# Fitting a nanobody to a DNA repair methyltransferase

The surface this nanobody covers is built around a helix near the target's C-terminus, flanked by a loop near the N-terminus and the end of a second helix. The target is methylated-DNA--protein-cysteine methyltransferase, which repairs alkylated guanine in DNA.

Target sequence: MSQLCYDIFDSPIGILTIVADTDALCRVMLPSNDHTTKEHECWHYAPSTTLLKQARTQLLDYLHGELHTFSLPLRPQGTPFQCAVWKALAHISFGQTWSYAKLAAHIGRPSASRAVGAANARNPLPIVLPCHRVIGSNGALTGFNGGLHIKRSLLYLEGTKPTHTCKTIMTS

Starting nanobody sequence: QLQLVESGGGLVQAGGSMRLSCAASGSSSTYFIGWHRQAPGKQRELVAAILFARTYYDDSVKGRFTISRDNTKNTVYLQMNSLKVEDTAVYYCARYSLARGEYDYWGQGTQVTVSS

Co-folded model of the target and the binder:
Amino acid sequence: MSQLCYDIFDSPIGILTIVADTDALCRVMLPSNDHTTKEHECWHYAPSTTLLKQARTQLLDYLHGELHTFSLPLRPQGTPFQCAVWKALAHISFGQTWSYAKLAAHIGRPSASRAVGAANARNPLPIVLPCHRVIGSNGALTGFNGGLHIKRSLLYLEGTKPTHTCKTIMTS
Amino acid sequence: QLQLVESGGGLVQAGGSMRLSCAASGSSSTYFIGWHRQAPGKQRELVAAILFARTYYDDSVKGRFTISRDNTKNTVYLQMNSLKVEDTAVYYCARYSLARGEYDYWGQGTQVTVSS
């Protein structure tokens, strides 16, 4: 039996793929991600798995505006620095945003804003670990692996003013 | 496919009230609907939006306009009270696509004229 199981499902932002081991959610893949990676060849399709059902339900509830906080066991894999950045994302509440500088300071690395941005863009669990809530100090939208249009939609869903919360960026 | 049909426009005196309706047909629900308006010589602007349980209002209409949804009729309403001459415009309903990050389906528009 494979260590990694997955599910694929429709959502308001398009097709999502979720990947879990026996204990934790490992990846959320957005519609713009390549769902045909070589890693996918080793995953077992198991949509009835309790953890995958919970993750699918919570993701759909969030995208339908009915859930604001995820309660799922997570196992993002990366360097210690990446994992520190990704864990810190969980402190950014629904409807709030942090700057990259604030995120860097939060993890004790205030001079590392560029490296924090790179780690944020490589978040294996977008939406669940809310990398979309990190924006430039001037409101710029950068560093989202699912594409800036999805980042805009997630912020809009969370109550950020439509197309105008990041006026300078959205109009460019 | 999705179609949006606005109704309820017309002529009203300043201080009056009017209710616009946006009936959706086809495959989509009314969960992500925005009302926009375009006054003569101006750009189209978002006036109010409903995103599931959340609502947005432009500052120019806050307190006077109310957006609501009737899921049994697949219809979104814009109740407009205390109307001003400045509210004169063609009003459009549009569906916002989370996947595309934009309003991607538009109704034909309904004229609202507020006379002094």
């Amino acid at each position: 039996m494979s260590q990694l199981c997955y599910d694929i499902f429709d959502s308001p932002i398009g097709i999502l793929t979720i990947v879990a081991d026996t204990d934790a959610l490992c990846r959320v893949m957005l519609p713009s991600n390549d769902h045909t990676t070589k890693e996918h060849e080793c995953w077992h399709y198991a949509p009835s798995t309790t953890l995958l059902k919970q993750a699918r339900t919570q993701l759909l509830d969030y995208l339908h505006g009915e859930l604001h906080t995820f309660s799922l066991p997570l196992r993002p894999q990366g360097t210690p620095f990446q994992c520190a950045v990704w864990k810190a994302l969980a402190h950014i509440s629904f409807g709030q945003t942090w700057s990259y500088a604030k995120l860097a300071a939060h993890i004790g690395r205030p001079s590392a804003s560029r490296a924090v941005g790179a780690a944020n863009a490589r978040n294996p669990l977008p939406i669940v670990l809310p990398c979309h809530r990190v924006i430039g100090s001037n409101g710029a939208l950068t560093g989202f692996n699912g594409g800036l249009h999805i980042k805009r939609s997630l912020l809009y869903l969370e109550g950020t003013k439509p197309t105008h919360t990041c006026k300078t960026i959205m109009t460019s | 496919q999705l179609q949006l049909v606005e109704s309820g426009g017309g002529l009203v005196q300043a201080g009056g009230s009017m209710r616009l309706s946006c009936a959706a047909s086809g495959s989509s629900s009314t969960y992500f609907i925005g009302w926009h308006r375009q006054a003569p010589g101006k750009q189209r602007e978002l006036v109010a939006a409903i995103l599931f349980a959340r609502t947005y209002y432009d500052d120019s209409v806050k307190g006077r306009f109310t957006i609501s949804r009737d899921n049994t009729k697949n219809t979104v309403y814009l109740q407009m009270n205390s109307l001003k001459v400045e509210d004169t415009a063609v009003y459009y309903c549009a569906r916002y696509s989370l996947a595309r990050g934009e309003y991607d389906y538009w109704g034909q528009g309904t004229q609202v004229t507020v006379s002094s």

All structures and changes in binding described here are computed, and none has been confirmed by measurement. Residues are numbered sequentially along each chain, without an antibody numbering scheme.

At the start, the nanobody relies on two of its binding loops. In CDR2, L51, F52, R54 and Y56 reach a stretch of target surface that includes H64, F94, Y156 and K161. In CDR3, Y96, L98, A99 and Y103 meet target P12, I13, S153 and Y156. Each mutant is made from the best design so far, called the template, and compared with it.

## The binding loops and the target's helices

G101H puts a histidine in CDR3 where glycine only grazes target H149, R152 and S153. The mutant is predicted to bind more loosely than the template and is set aside. It has no reliable modelled pose, so its contacts are unknown. There may be little room beside the helix, or the loop may need the backbone freedom of glycine.

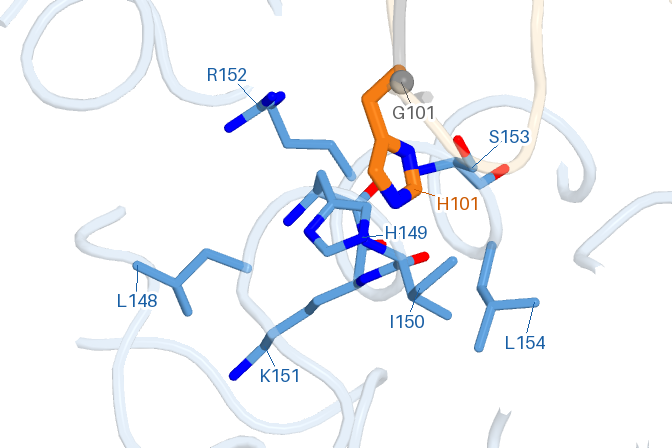
G101H laid onto the template's pose near target H149, R152 and S153, with the old side chain in gray, the new one in orange and target residues in blue. Throughout, dashed lines are the polar contacts of just the one model drawn; the discussion ignores those that don't recur across predictions.

Y96R replaces a CDR3 tyrosine that hydrogen-bonds to target S153 and rests against both S153 and Y156. We'd expect weaker binding than the template's, so tyrosine stays. The arginine cannot be placed with confidence. It can donate hydrogen bonds, but it probably makes a poor substitute for the broad face of a ring.

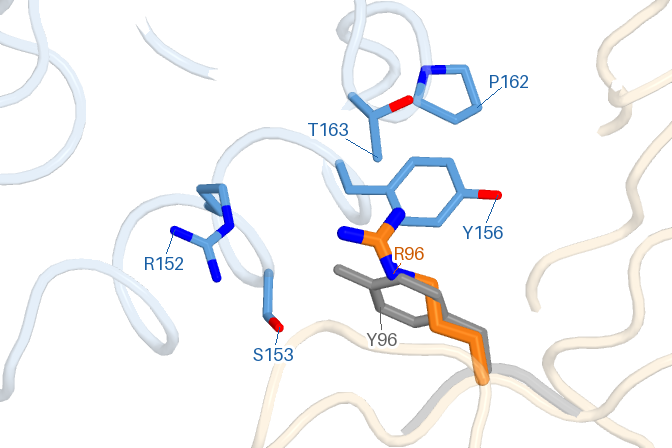
Y96R laid onto the template's pose, with target R152, S153 and Y156.

F52L changes the CDR2 phenylalanine that lies against target H64 and G65. The mutation is predicted to leave the nanobody less able to bind, and it is dropped. No dependable pose emerges, but leucine keeps the hydrophobic character, which suggests that the ring's size or flatness matters.

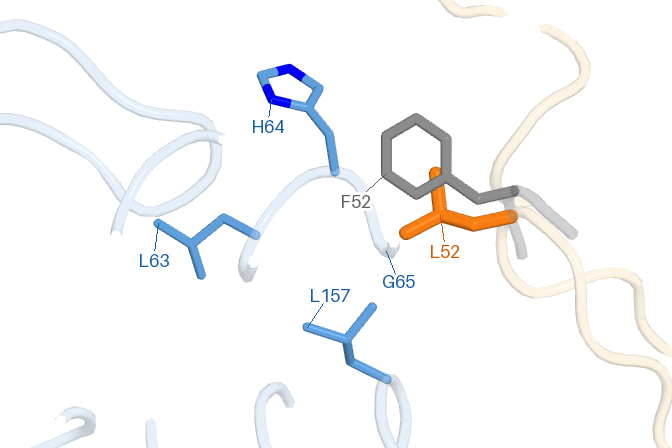
F52L with target L63, H64, G65 and L157.

F32M alters a CDR1 phenylalanine that just brushes target L63 and L157. Swapped into the template, it boosts predicted binding and is carried forward. The methionine makes no lasting contact with the target, and binder Y56 loses its contact with target K161. The contacts do not explain the gain.

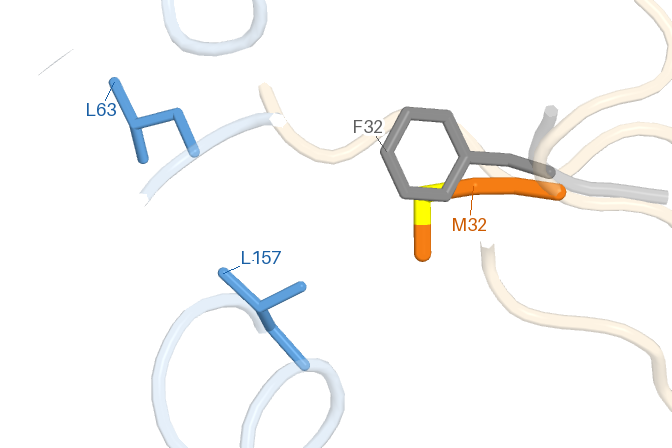
F32M with target L63 and L157.

## Around target S153 and Y156

S97R introduces a long, charged side chain at a CDR3 serine that has only slight contact with target S153. In the prediction, this looks like a large step backward from the F32M template. The bound arrangement is uncertain. One possibility is that arginine disturbs the loop between binder Y96 and L98, both of which hydrogen-bond to the target.

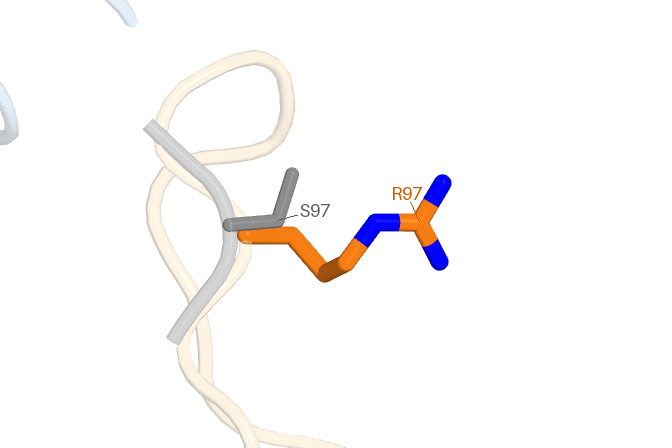
S97R, with no target residue close enough to be drawn.

L51D puts an aspartate where a CDR2 leucine leans on target Y156. Predicted binding is far looser than the template's, and leucine is kept. There is no trustworthy pose to inspect, but a charge pressed against an aromatic ring would probably give up its surrounding water for little return.

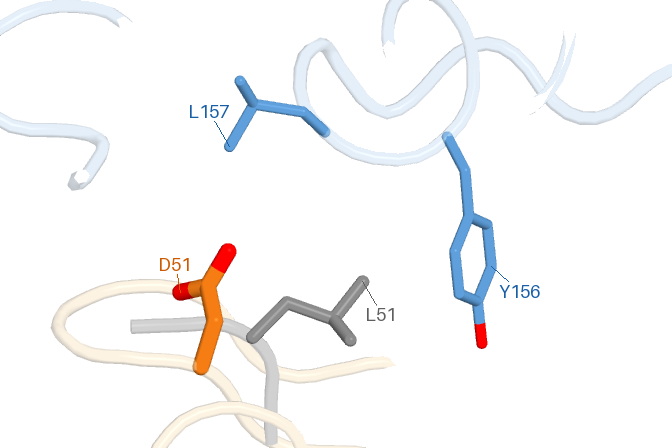
L51D laid onto the template's pose, with target Y156 and L157.

Y96V exchanges the tyrosine that spans target S153 and Y156 for a short, branched residue. We'd expect this mutant to bind much more weakly, so the template stands. Its contacts cannot be assigned. Valine has no hydroxyl and little reach, so hydrophobicity alone seems insufficient here.

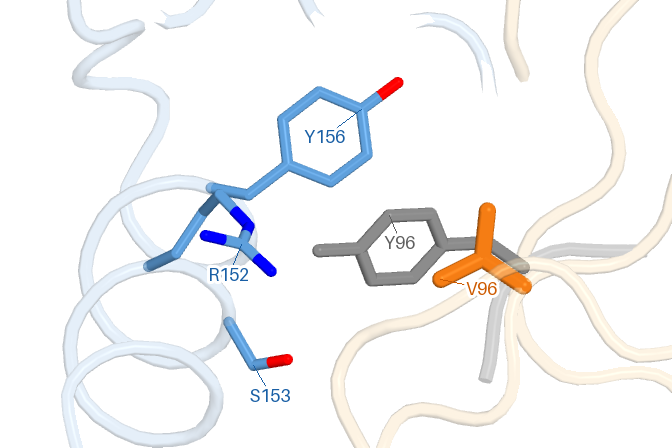
Y96V laid onto the template's pose, with target R152, S153 and Y156.

Y96D tries an acid in place of the same tyrosine, the hydrogen-bond partner of target S153. The nanobody is predicted to be far less able to bind, and the mutation is discarded. Again the pose is unresolved. Aspartate can accept a hydrogen bond from serine, but it is probably too short and too polar to cover target Y156.

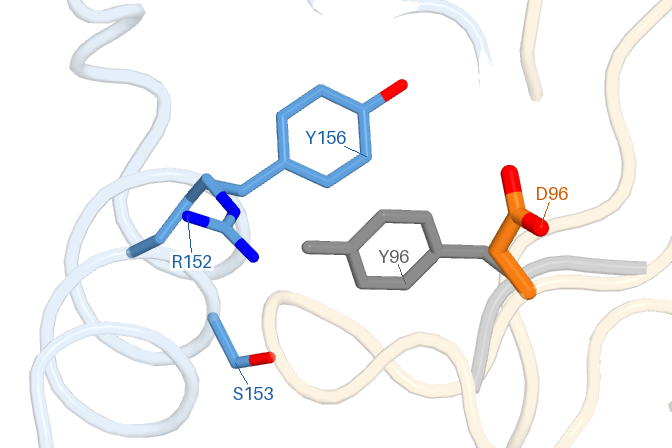
Y96D laid onto the template's pose, with target R152, S153 and Y156.

L51T replaces the leucine on target Y156 with a smaller, polar but uncharged residue. The swap impairs predicted binding and is not kept. Threonine still touches Y156, and it also contacts target L157 and hydrogen-bonds to its backbone, while binder Y56 regains target K161. More contacts need not make a better design. Together with L51D, this suggests that the position prefers a fully hydrophobic side chain.

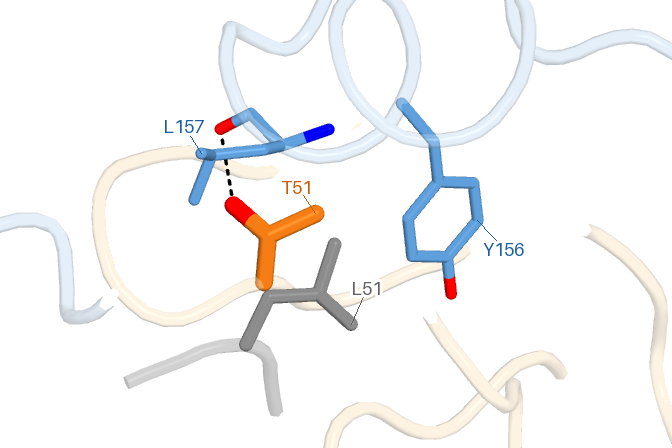
L51T with target Y156 and L157.

## The P12 loop and the edge of the interface

L98W enlarges a CDR3 leucine that sits against target P12 and S153 and hydrogen-bonds to S153 through its backbone. The computed result looks like a major setback, and the template is unchanged. No convincing pose is found. The rigid double ring is plausibly too bulky for the space between the target's loop and helix.

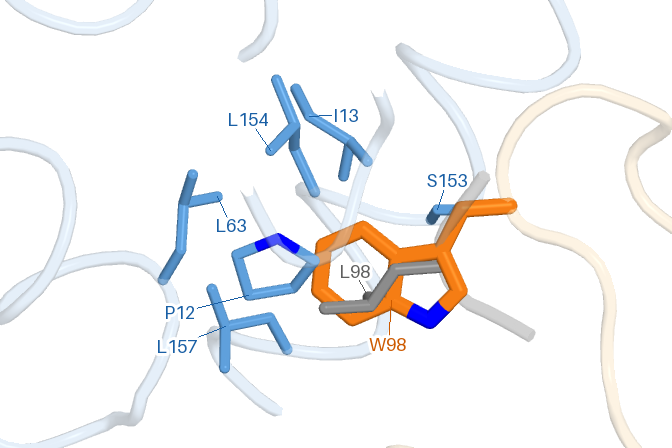
L98W with target P12, I13, S153 and L157.

Y31E puts a glutamate at a CDR1 tyrosine that has no persistent contact with the target. The mutant is predicted to bind more tightly and becomes the template, which now carries Y31E and F32M. Glutamate makes no steady contact either, and binder F52 loses its contact with target G65. An effect on overall charge or loop shape is possible, but the contacts offer no explanation.

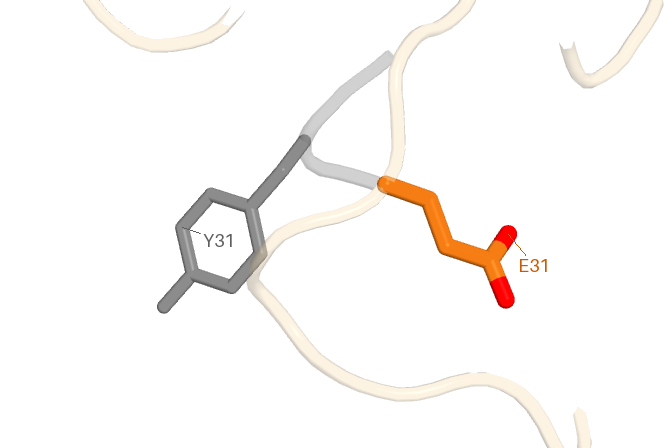
Y31E, with no target residue near enough to be drawn.

A99W replaces a CDR3 alanine that touches target I13 and, in this template, shares a backbone-to-backbone hydrogen bond with target P12. We'd expect far weaker binding, so alanine stays. The tryptophan's position is uncertain. Two backbones must come close to form such a bond, and a large side chain could hold them apart.

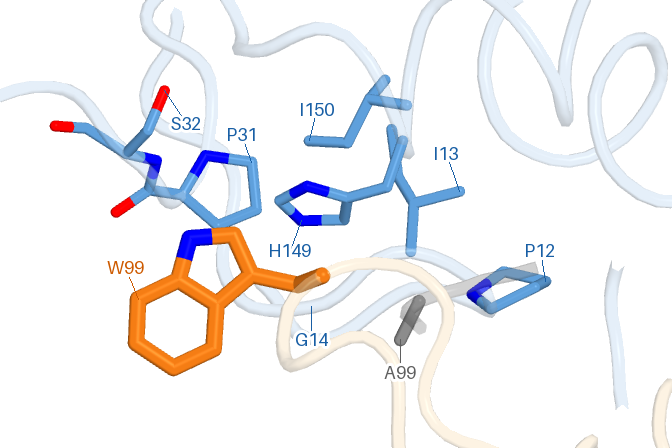
A99W with target P12, I13, G14, H149 and I150.

L98T shortens the leucine lying between target P12 and S153 and adds a hydroxyl. This is predicted to leave the nanobody much less able to bind, and it is set aside. Without a reliable pose, we can only infer that threonine is too short and polar to fill the space that tryptophan may overfill.

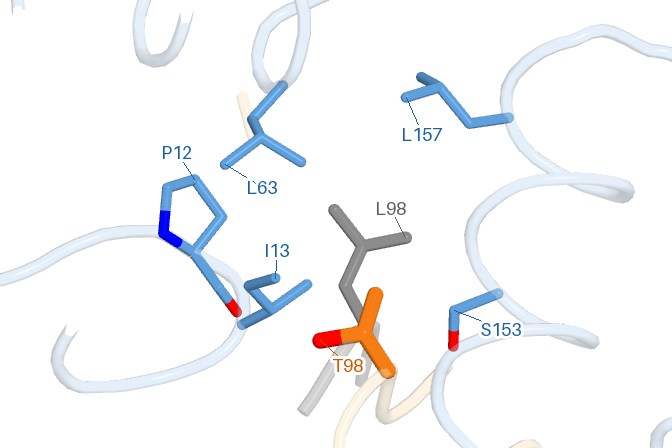
L98T laid onto the template's pose, with target P12, I13, S153 and L157.

Y96A trims the tyrosine on target S153 and Y156 to a methyl group. Placed in the template, it severely impairs predicted binding and is dropped. This mutant also lacks a dependable pose. Arginine, valine, aspartate and alanine all fall short, which suggests a need for tyrosine's ring, its hydroxyl or both.

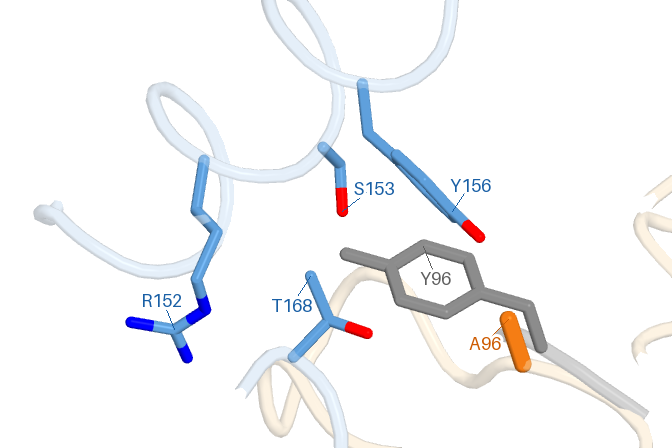
Y96A laid onto the template's pose, with target R152, S153 and Y156.

L98M trades the branched leucine on target P12 and S153 for a longer, unbranched side chain. In the prediction, it looks like a large improvement, and it joins Y31E and F32M in the template. Methionine keeps leucine's contacts, including the backbone hydrogen bond to S153, and also reaches target I13 and L157.

The pose shifts as well. Binder L46, in the framework, now meets target Y156, and binder L51 gains target L157. Binder F52 exchanges a contact with target L157 for one with P12, and binder R54 loses its hydrogen bond to the backbone of target E158. A slender, flexible hydrophobic chain probably suits this space because it reaches farther than leucine or threonine without the width of tryptophan.

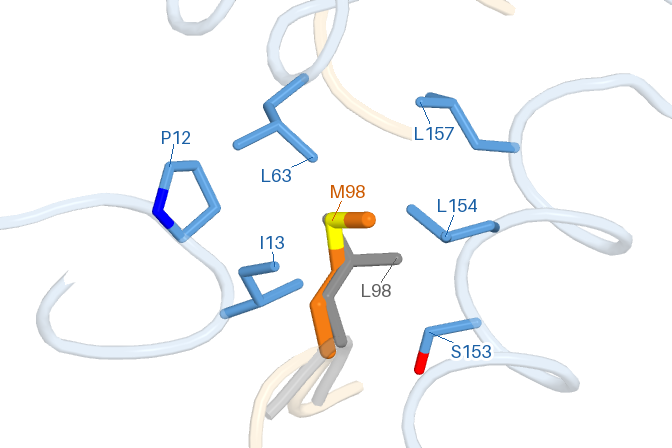
L98M with target P12, I13, S153 and L157.

## The binder's aromatic side chains

F52V puts a valine in place of the CDR2 ring that now rests on target P12 and H64. Binding is predicted to be far looser than the template's, so phenylalanine stays. In a shifted pose, valine touches target H64 and G65 but not P12. Binder A53 loses its backbone hydrogen bond with target H64 and its contact with E66, while binder R54 leaves target G65 and engages E158. As with F52L, a smaller aliphatic group seems unable to replace the ring, which may help seat this part of CDR2.

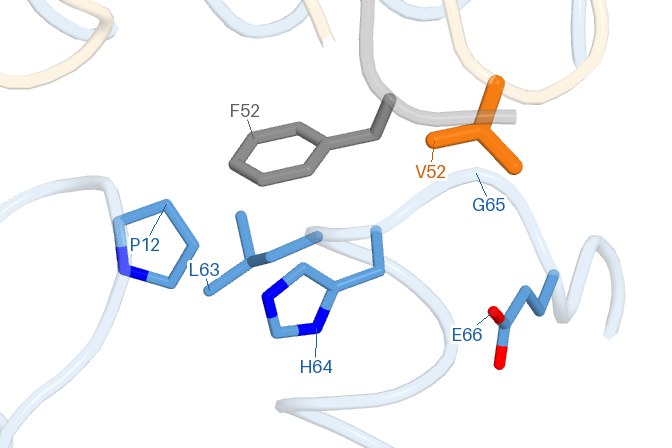
F52V with target P12, H64, G65 and E66.

Y103W enlarges a CDR3 tyrosine that both lies against target Y156 and hydrogen-bonds to it. We'd expect much weaker binding, and the mutation is not kept. Tryptophan finds no stable contact, and the pose moves. Binder L46 and L51 both lose target Y156, binder F52 slips from target P12 to G65, and binder T30 picks up target H64. The hydroxyl or the smaller size of tyrosine appears to matter, beyond simply being aromatic.

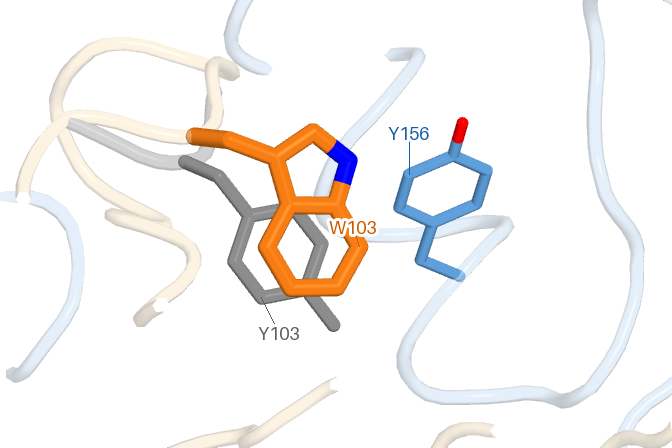
Y103W with target Y156.

Y56F removes the hydroxyl from a CDR2 tyrosine that rests on target K161. The nanobody is predicted to be about as able to bind as before, and the template keeps tyrosine. Phenylalanine lies against target Y156, L157 and G159 instead. The hydroxyl seems dispensable, perhaps because one set of contacts makes up for the other.

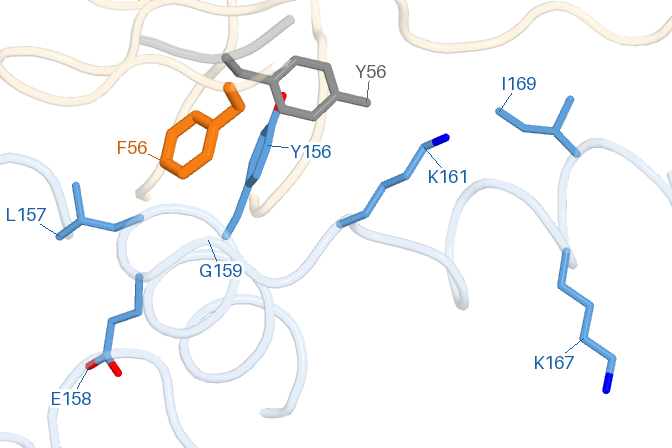
Y56F with target Y156, L157, G159 and K161.

## The interface as a whole

The best design of the series carries Y31E, F32M and L98M. It is predicted to bind far better than the starting nanobody, and its interface is modelled with confidence.

Final nanobody sequence: QLQLVESGGGLVQAGGSMRLSCAASGSSSTEMIGWHRQAPGKQRELVAAILFARTYYDDSVKGRFTISRDNTKNTVYLQMNSLKVEDTAVYYCARYSMARGEYDYWGQGTQVTVSS

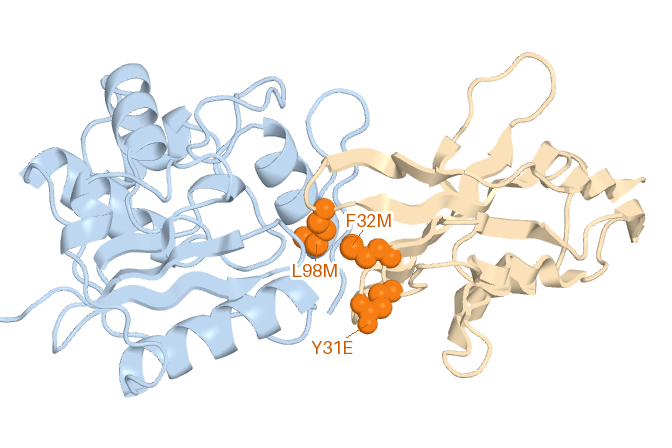
The whole final complex, with the target in pale blue, the binder in pale orange and the side chains changed by Y31E, F32M and L98M as orange spheres.

The predictions favor a binder whose CDR3 holds target S153 and Y156 with tyrosines at positions 96 and 103, each combining packing with a hydrogen bond. Binder position 98 does best with methionine, a flexible hydrophobic chain that reaches from target P12 and I13 across to S153 and L157. Nearby, the small binder residues S97, A99 and G101 each fare better than the one larger replacement tried.

In CDR2, the predictions favor a hydrophobic leucine at 51, against target Y156 and L157, and an aromatic ring at 52, against target P12 and H64. Position 56 accepts either tyrosine or phenylalanine. In CDR1, E31 and M32 are preferred to the starting aromatics, although neither holds the target directly.

The changes to avoid, by these predictions, are polar or charged residues at binder position 51, smaller aliphatic ones at 52, loss of the tyrosine at 96 or 103, a short polar or very bulky residue at 98, and added bulk at the small positions of CDR3.